A nanobody against a YopX domain protein

The starting design was a 123-residue nanobody, modelled against a YopX protein domain-containing protein from Thalassavirus. Every structure and binding outcome here was computed, and none was measured. Residues are numbered sequentially along each chain, with no antibody scheme.

The target sequence: MKNFECVITSTQPDKYGNVITKEALEKFVGQSKHVYNSFDFSKPPVGMVQHTEIKGDMLIGRGTICDEFLEINDAFFVAPSFLIIKEGEENGHSVYEELEVMDYGLVLDHSDECATPIKEIK

The starting nanobody: QVQLVESGGGLVQAGGSLRLSCAASESLSSNWVIGWFRQAPGPEREFVATIRLAGGDTYYRNSVKGRFTISRDNAKNTVYLQMNNMKPEDTAVYYCAADNNNRRTFSSRAKYWGQGTQVTVSS

Backbone model:
């Protein structure tokens, strides 16, 4: 297990035009959740997001991940899985107004273009 | 292709308890999320509780935490909602909902829904 950091997601529209509001994103702060490879919950988690904070419009995550996922630079992202408590709609796209974090997934393709790949820290 | 059937609704006095059941027509794998939504008179279904079948993690609307408990019985393909210390504001039609595979979100737009069961809490 090695330490990682990344931008998990943001309040900017994703590739499908869907938006997480700032208030909804704040629900991610202070929660620790497991990371599952490809969101495959039938297998053991491959890491954990242990610390979260918001900088500007971005959710920054830090935690631990299995070493092999840090051996290829700029390959893997951490994406959220969440329950939508309250949502609206603008121009045919979802606006997530209140949500609860369930888990994270380790993925090769992230719908939020502001997200950054995991990188090793200290 | 998955059918969900709710049961256990009815009339209960404030402070009372009621248990809802959601029976699934087939065994659901660990990649499923099952939950309860409710709709009072008004436009929208609101989230109540959900359970992730992998690991059994549970999530609750803040207004029901400590009063409602979601659980499962894999042998009967059934998810339960135990509702204790019920309040008049819990009066609604309760719907079971489910979604499968590696779903990243669970919401009122879930793929599978039951027909609903009425719960009425008298003061």
């Amino acid at each position: 297990m090695k330490n990682f950091e990344c931008v998990i997601t943001s309040t900017q529209p994703d590739k499908y035009g869907n938006v997480i509001t700032k208030e909804a994103l704040e629900k991610f702060v202070g929660q620790s959740k497991h990371v599952y490879n490809s969101f495959d919950f039938s297998k053991p988690p491959v890491g954990m997001v242990q610390h979260t904070e918001i900088k500007g419009d971005m959710l920054i995550g830090r935690g631990t991940i299995c070493d092999e996922f840090l051996e290829i630079n700029d390959a893997f992202f951490v994406a959220p899985s969440f329950l939508i408590i309250k949502e609206g709609e603008e121009n045919g796209h979802s606006v997530y107004e209140e949500l609860e974090v369930m888990d994270y997934g380790l993925v090769l393709d992230h719908s939020d273009e502001c997200a950054t790949p995991i990188k090793e820290i200290k | 292709q998955v059918q969900l059937v709710e049961s256990g609704g009815g009339l209960v006095q404030a402070g009372g308890s009621l248990r809802l059941s959601c029976a699934a027509s087939e065994s659901l794998s660990s990649n499923w999320v099952i939950g309860w939504f409710r709709q009072a008179p008004g436009p929208e279904r609101e989230f109540v509780a959900t359970i992730r079948l992998a690991g059994g993690d549970t999530y609750y609307r803040n207004s029901v935490k400590g009063r409602f408990t979601i659980s499962r019985d894999n042998a009967k393909n059934t998810v339960y909602l135990q509702m204790n210390n019920m309040k008049p504001e819990d009066t609604a039609v309760y719907y079971c909902a489910a979604d499968n595979n590696n779903r990243r979100t669970f919401s009122s737009r879930a793929k599978y829904w039951g027909q609903g069961t009425q719960v009425t809490v008298s003061s």

The nanobody's CDR3 lay along a target strand, with R104 and F106 making backbone hydrogen bonds to the target's F82 and I84. Its CDR2 faced the target's F41, M102 and D103, while framework residue F47 covered the target's L83 and I85. Each candidate was made by editing the best design so far, the incumbent, and was compared with it.

The first candidate carried Y59R. The binder's Y59, in CDR2, rested against the target's M102 and hydrogen-bonded to its backbone. The candidate ranked far worse, and the model could not place it reliably. Arginine probably made a poor substitute for an aromatic ring beside methionine.

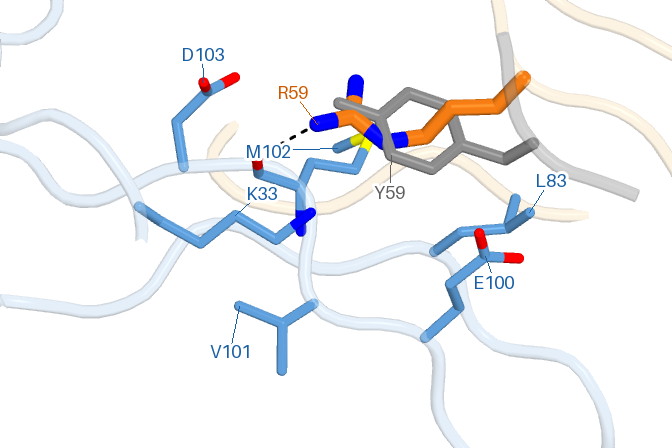
Y59R near the target's V101, M102 and D103, with the old side chain gray, the new one orange and target residues blue. These views use one predicted model apiece and draw its polar contacts as dashes; a bond that most other predictions lack is treated as absent in the text.

Next came D57K with R109K. The binder's D57 sat near the target's similarly negative D103, while R109, in CDR3, formed a salt bridge with the target's E87 and a hydrogen bond with S94. Predicted affinity increased, and both edits entered the incumbent. K57 now bridged to D103, and K109 kept the E87 bridge without the S94 bond. The binder's Y59 moved its hydrogen bond from M102 to D103. Turning repulsion into attraction plausibly helped, though neither edit was tested alone.

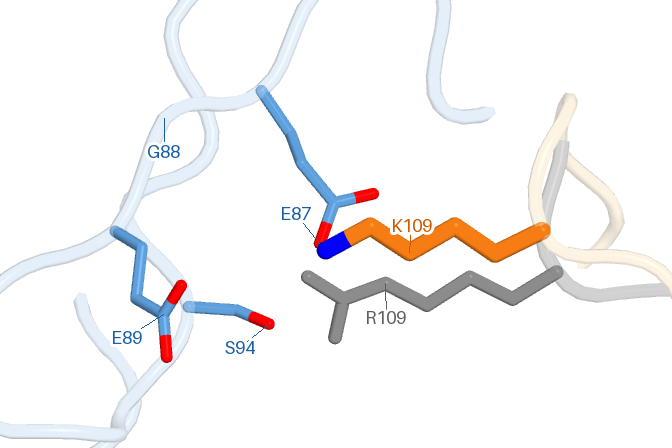
R109K beside the target's E87 and S94.

R52L replaced a CDR2 arginine that touched the target's F41, hydrogen-bonded to S81 and paired with D103. It heavily underperformed in silico. No dependable binding arrangement emerged, perhaps because leucine could supply neither polar interaction.

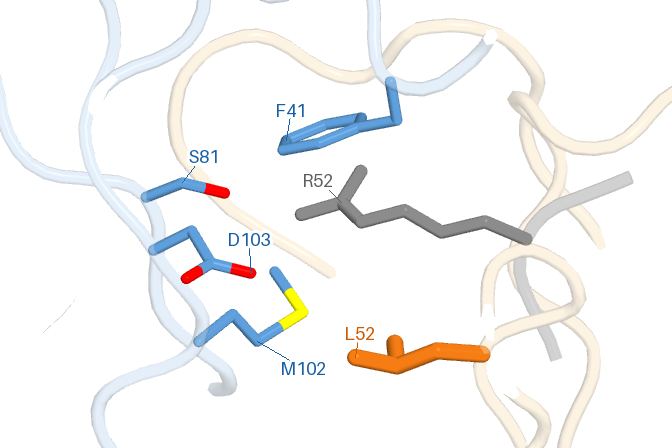
R52L among the target's F41, S81, M102 and D103.

In CDR3, R104M changed a residue that lay against the target's F39 and used its backbone to bond with S81 and F82. Predicted affinity decreased sharply, and the placement was uncertain. Methionine could in principle make the same backbone bonds, so the arginine side chain may have helped hold the loop in position.

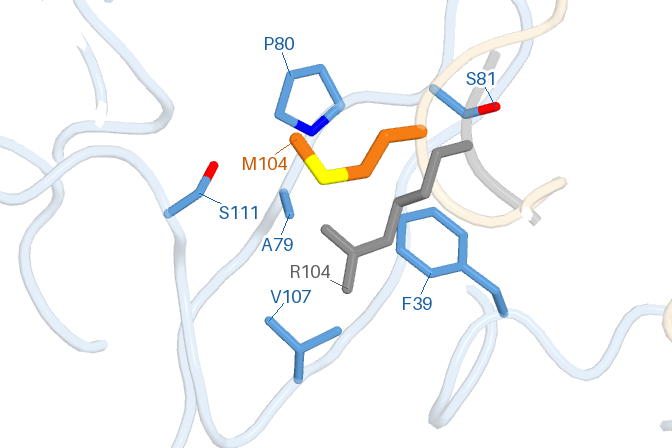
R104M near the target's F39, P80 and S81.

Y59W revisited the binder tyrosine, which now touched the target's M102 and hydrogen-bonded to D103. This candidate ranked better and became the incumbent. W59 kept the M102 contact and bonded to the backbone of the target's V101, although the binder's R52 lost its bond to S81. Unlike arginine, tryptophan offered a broad aromatic face along with a hydrogen-bond donor, which likely suited this patch.

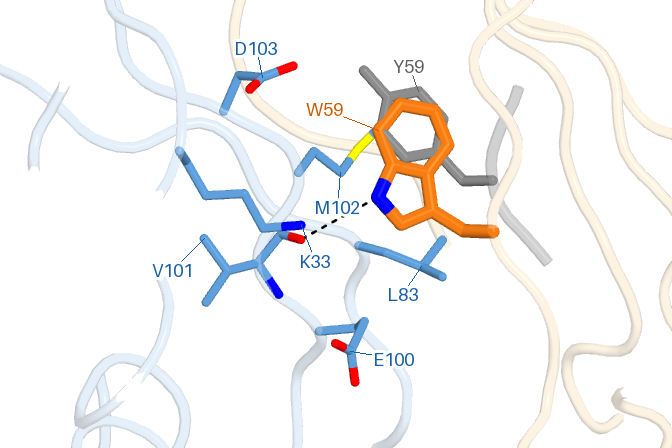
Y59W beside the target's L83, V101, M102 and D103.

R52Y put a ring in place of the arginine that still met the target's F41 and D103. The result was far inferior by the score. Y52 touched F41 and M102, but the salt bridge was gone, as were hydrogen bonds from the binder's W59 to V101 and from F106 to F82. Extra nonpolar contact apparently could not make up for these losses.

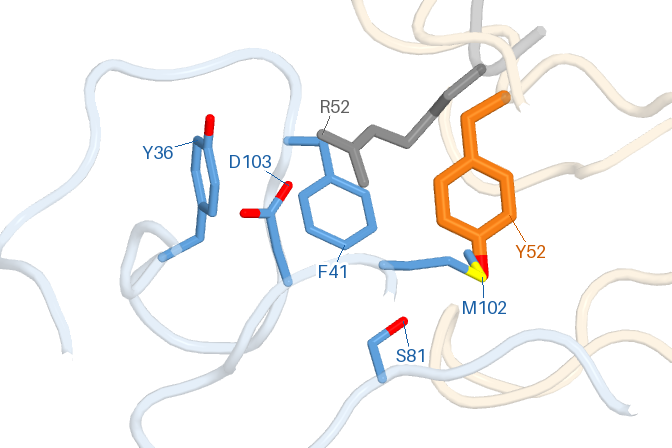
R52Y with the target's F41, M102 and D103.

R52M exchanged that same partner of F41 and D103 for a flexible, uncharged side chain. It was predicted to diminish binding greatly. M52 also touched the target's F41 and M102, and the binder's K109 gained a bond to S94. Leucine, tyrosine and methionine differed in shape but all lacked a positive charge, pointing to the D103 salt bridge as the likely common loss.

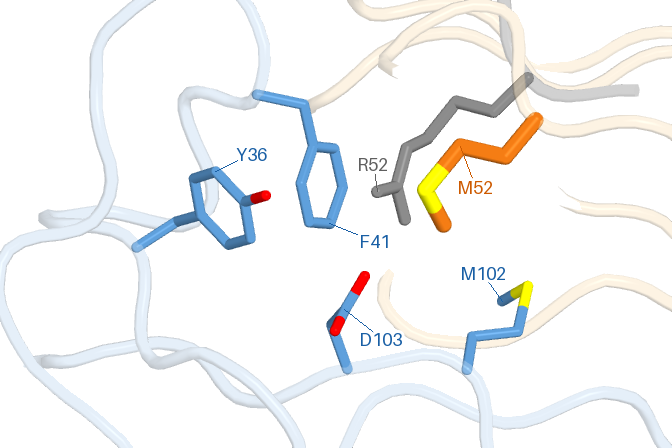
R52M with the target's Y36, F41, M102 and D103.

S107Y enlarged a CDR3 serine that sat against the target's I84. The candidate ranked much worse. Y107 found no lasting contact with the target, although the binder's N31 gained a hydrogen bond to the backbone of F41. The ring may have been too large to settle where serine had.

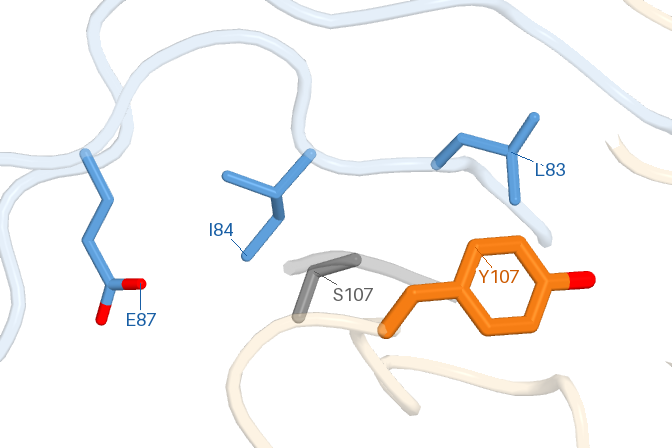
S107Y near the target's L83, I84 and E87.

Another candidate combined N31S and K109R. The binder's N31, in CDR1, only grazed the target's D40 and F41, while K109 paired with E87. The pair underperformed in silico. S31 made no consistent contact, and R109 kept the salt bridge and added a bond to the target's S94. These contacts did not explain the decline, and neither edit could be singled out.

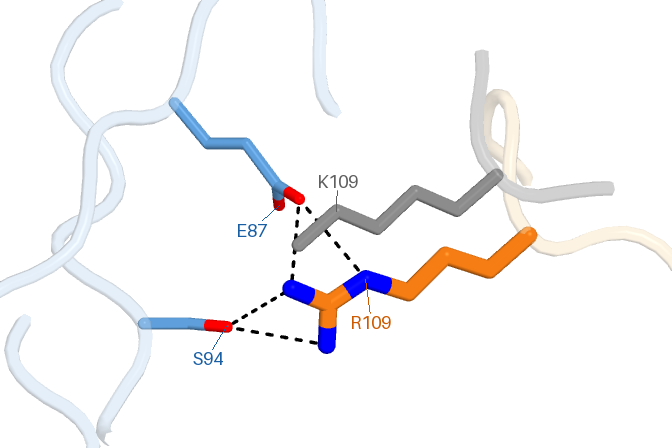
K109R beside the target's E87 and S94.

N31D was then paired with R52L, changing the binder's light contact with the target's D40 and F41 along with its arginine against F41 and D103. Predicted affinity decreased steeply, and the model settled on no trustworthy arrangement. R52L had behaved this way alone, so little could be learned about N31D.

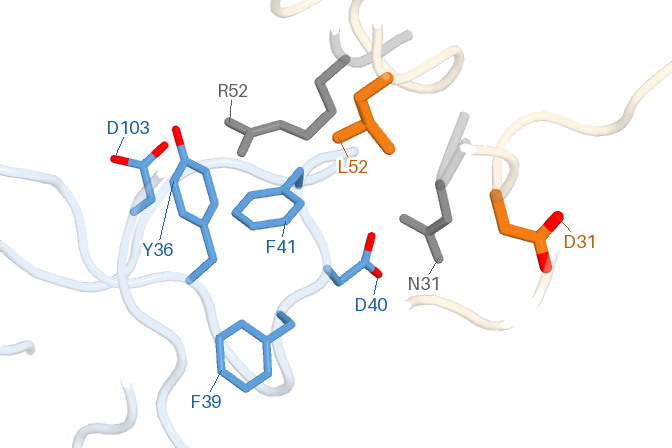
R52L and N31D near the target's D40, F41 and D103.

F106L shrank the CDR3 residue that covered the target's L83 and made backbone bonds with F82 and I84. By the score, it was greatly inferior. L106 only brushed L83 and I84, and the binder's R104 lost its F39 contact and S81 bond. The phenyl ring had probably seated this whole stretch of loop against the target strand.

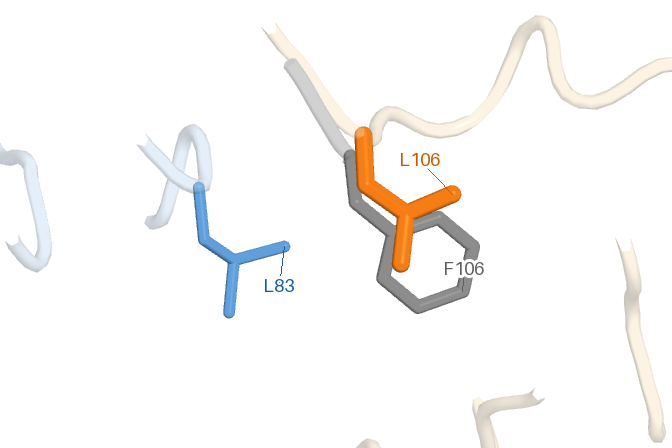
F106L next to the target's L83.

G55D added a side chain to a CDR2 glycine that had no regular contact with the target. The candidate outperformed the incumbent in silico and replaced it. D55 lay near the target's D103, normally an unfavorable pairing, while the binder's A54 gained a contact with S42. The contacts did not clearly explain the gain, though aspartate may have adjusted the loop's shape.

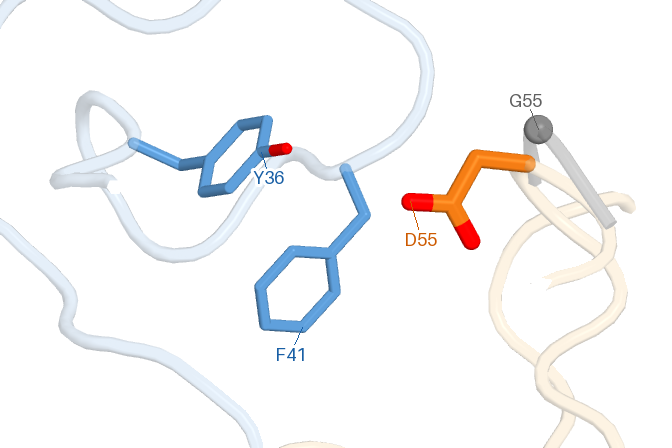
G55D with the target's Y36 and F41.

R103Y and T105S came together in CDR3. The binder's R103 bonded through its backbone to the target's S81, and T105 touched F82 and I84. Together they were predicted to diminish binding. Y103 kept its bond and reached the target's F39 and F41, and S105 kept both contacts, but the binder's R104 lost its bond to S81. Either edit might have disturbed the loop.

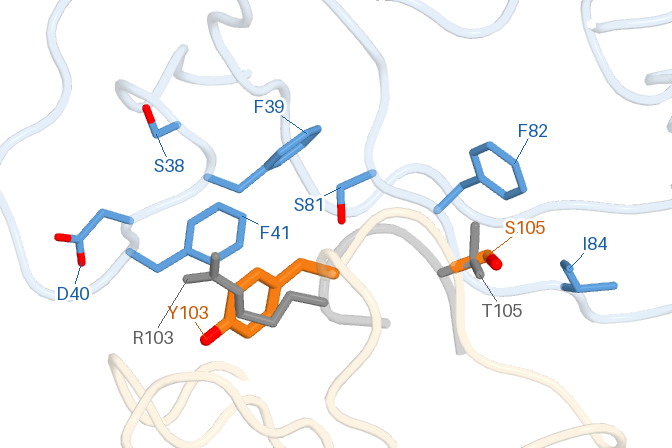
R103Y and T105S along the target's F39, F41, S81, F82 and I84.

In CDR2, A54K and D55E lengthened the alanine touching the target's F41 and S42 and the aspartate near D103. This pair ranked far worse. Both new residues kept the same neighbors, while the binder's K57 now approached the target's K33, another positive charge. Repulsion or crowding could have contributed, but the two edits were not separated.

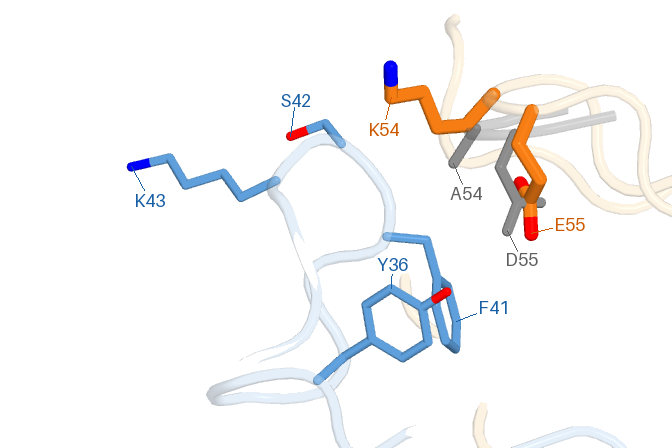
A54K and D55E near the target's Y36, F41, S42 and K43.

N100D was combined with T105S. The binder's N100, in CDR3, had no persistent target contact, and T105 lay against the target's F82 and I84. Predicted affinity decreased. D100 likewise stayed clear of the target and S105 kept its partners, so the contacts offered no explanation. Both candidates containing T105S had lost ground, hinting that threonine's methyl group mattered, but each also carried another edit.

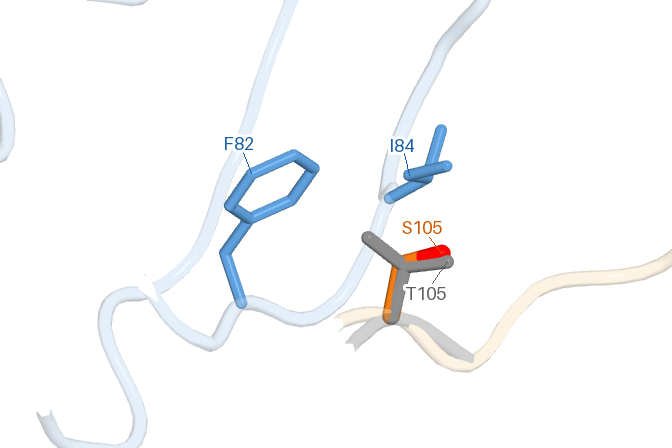
T105S against the target's F82 and I84.

The best design overall carried G55D, D57K, Y59W and R109K. It ranked far better than the start, and its interface was predicted with confidence.

Its sequence: QVQLVESGGGLVQAGGSLRLSCAASESLSSNWVIGWFRQAPGPEREFVATIRLADGKTWYRNSVKGRFTISRDNAKNTVYLQMNNMKPEDTAVYYCAADNNNRRTFSSKAKYWGQGTQVTVSS

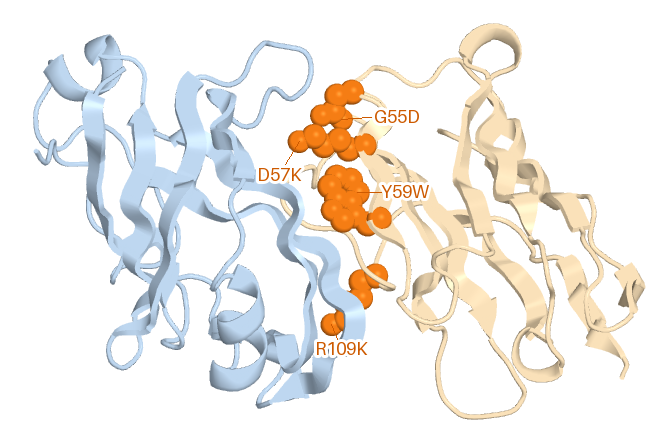
The final complex, with the target pale blue, the binder pale orange and side chains that differ from the start as orange spheres.

What the predictions favored for this target was a CDR3 bonded to the backbone of the target's S81, F82 and I84, with binder R104 against F39, phenylalanine at 106 over L83, and a small residue at 107. More tentatively, they favored keeping binder R103 and T105. In CDR2, they favored arginine at 52 facing the target's D103 and tryptophan at 59 against M102. Lysines at binder positions 57 and 109, paired with the target's D103 and E87, were supported jointly, and aspartate beat glycine at 55 for unclear reasons. Binder F47 and T50 also covered the target's L83 but were never varied.

The predictions argued against uncharged replacements at binder position 52, arginine at 59, methionine at 104, leucine at 106, a bulky ring at 107, and lengthening 54 and 55 together. Added nonpolar contact did not pay off when a salt bridge or backbone hydrogen bond disappeared with it.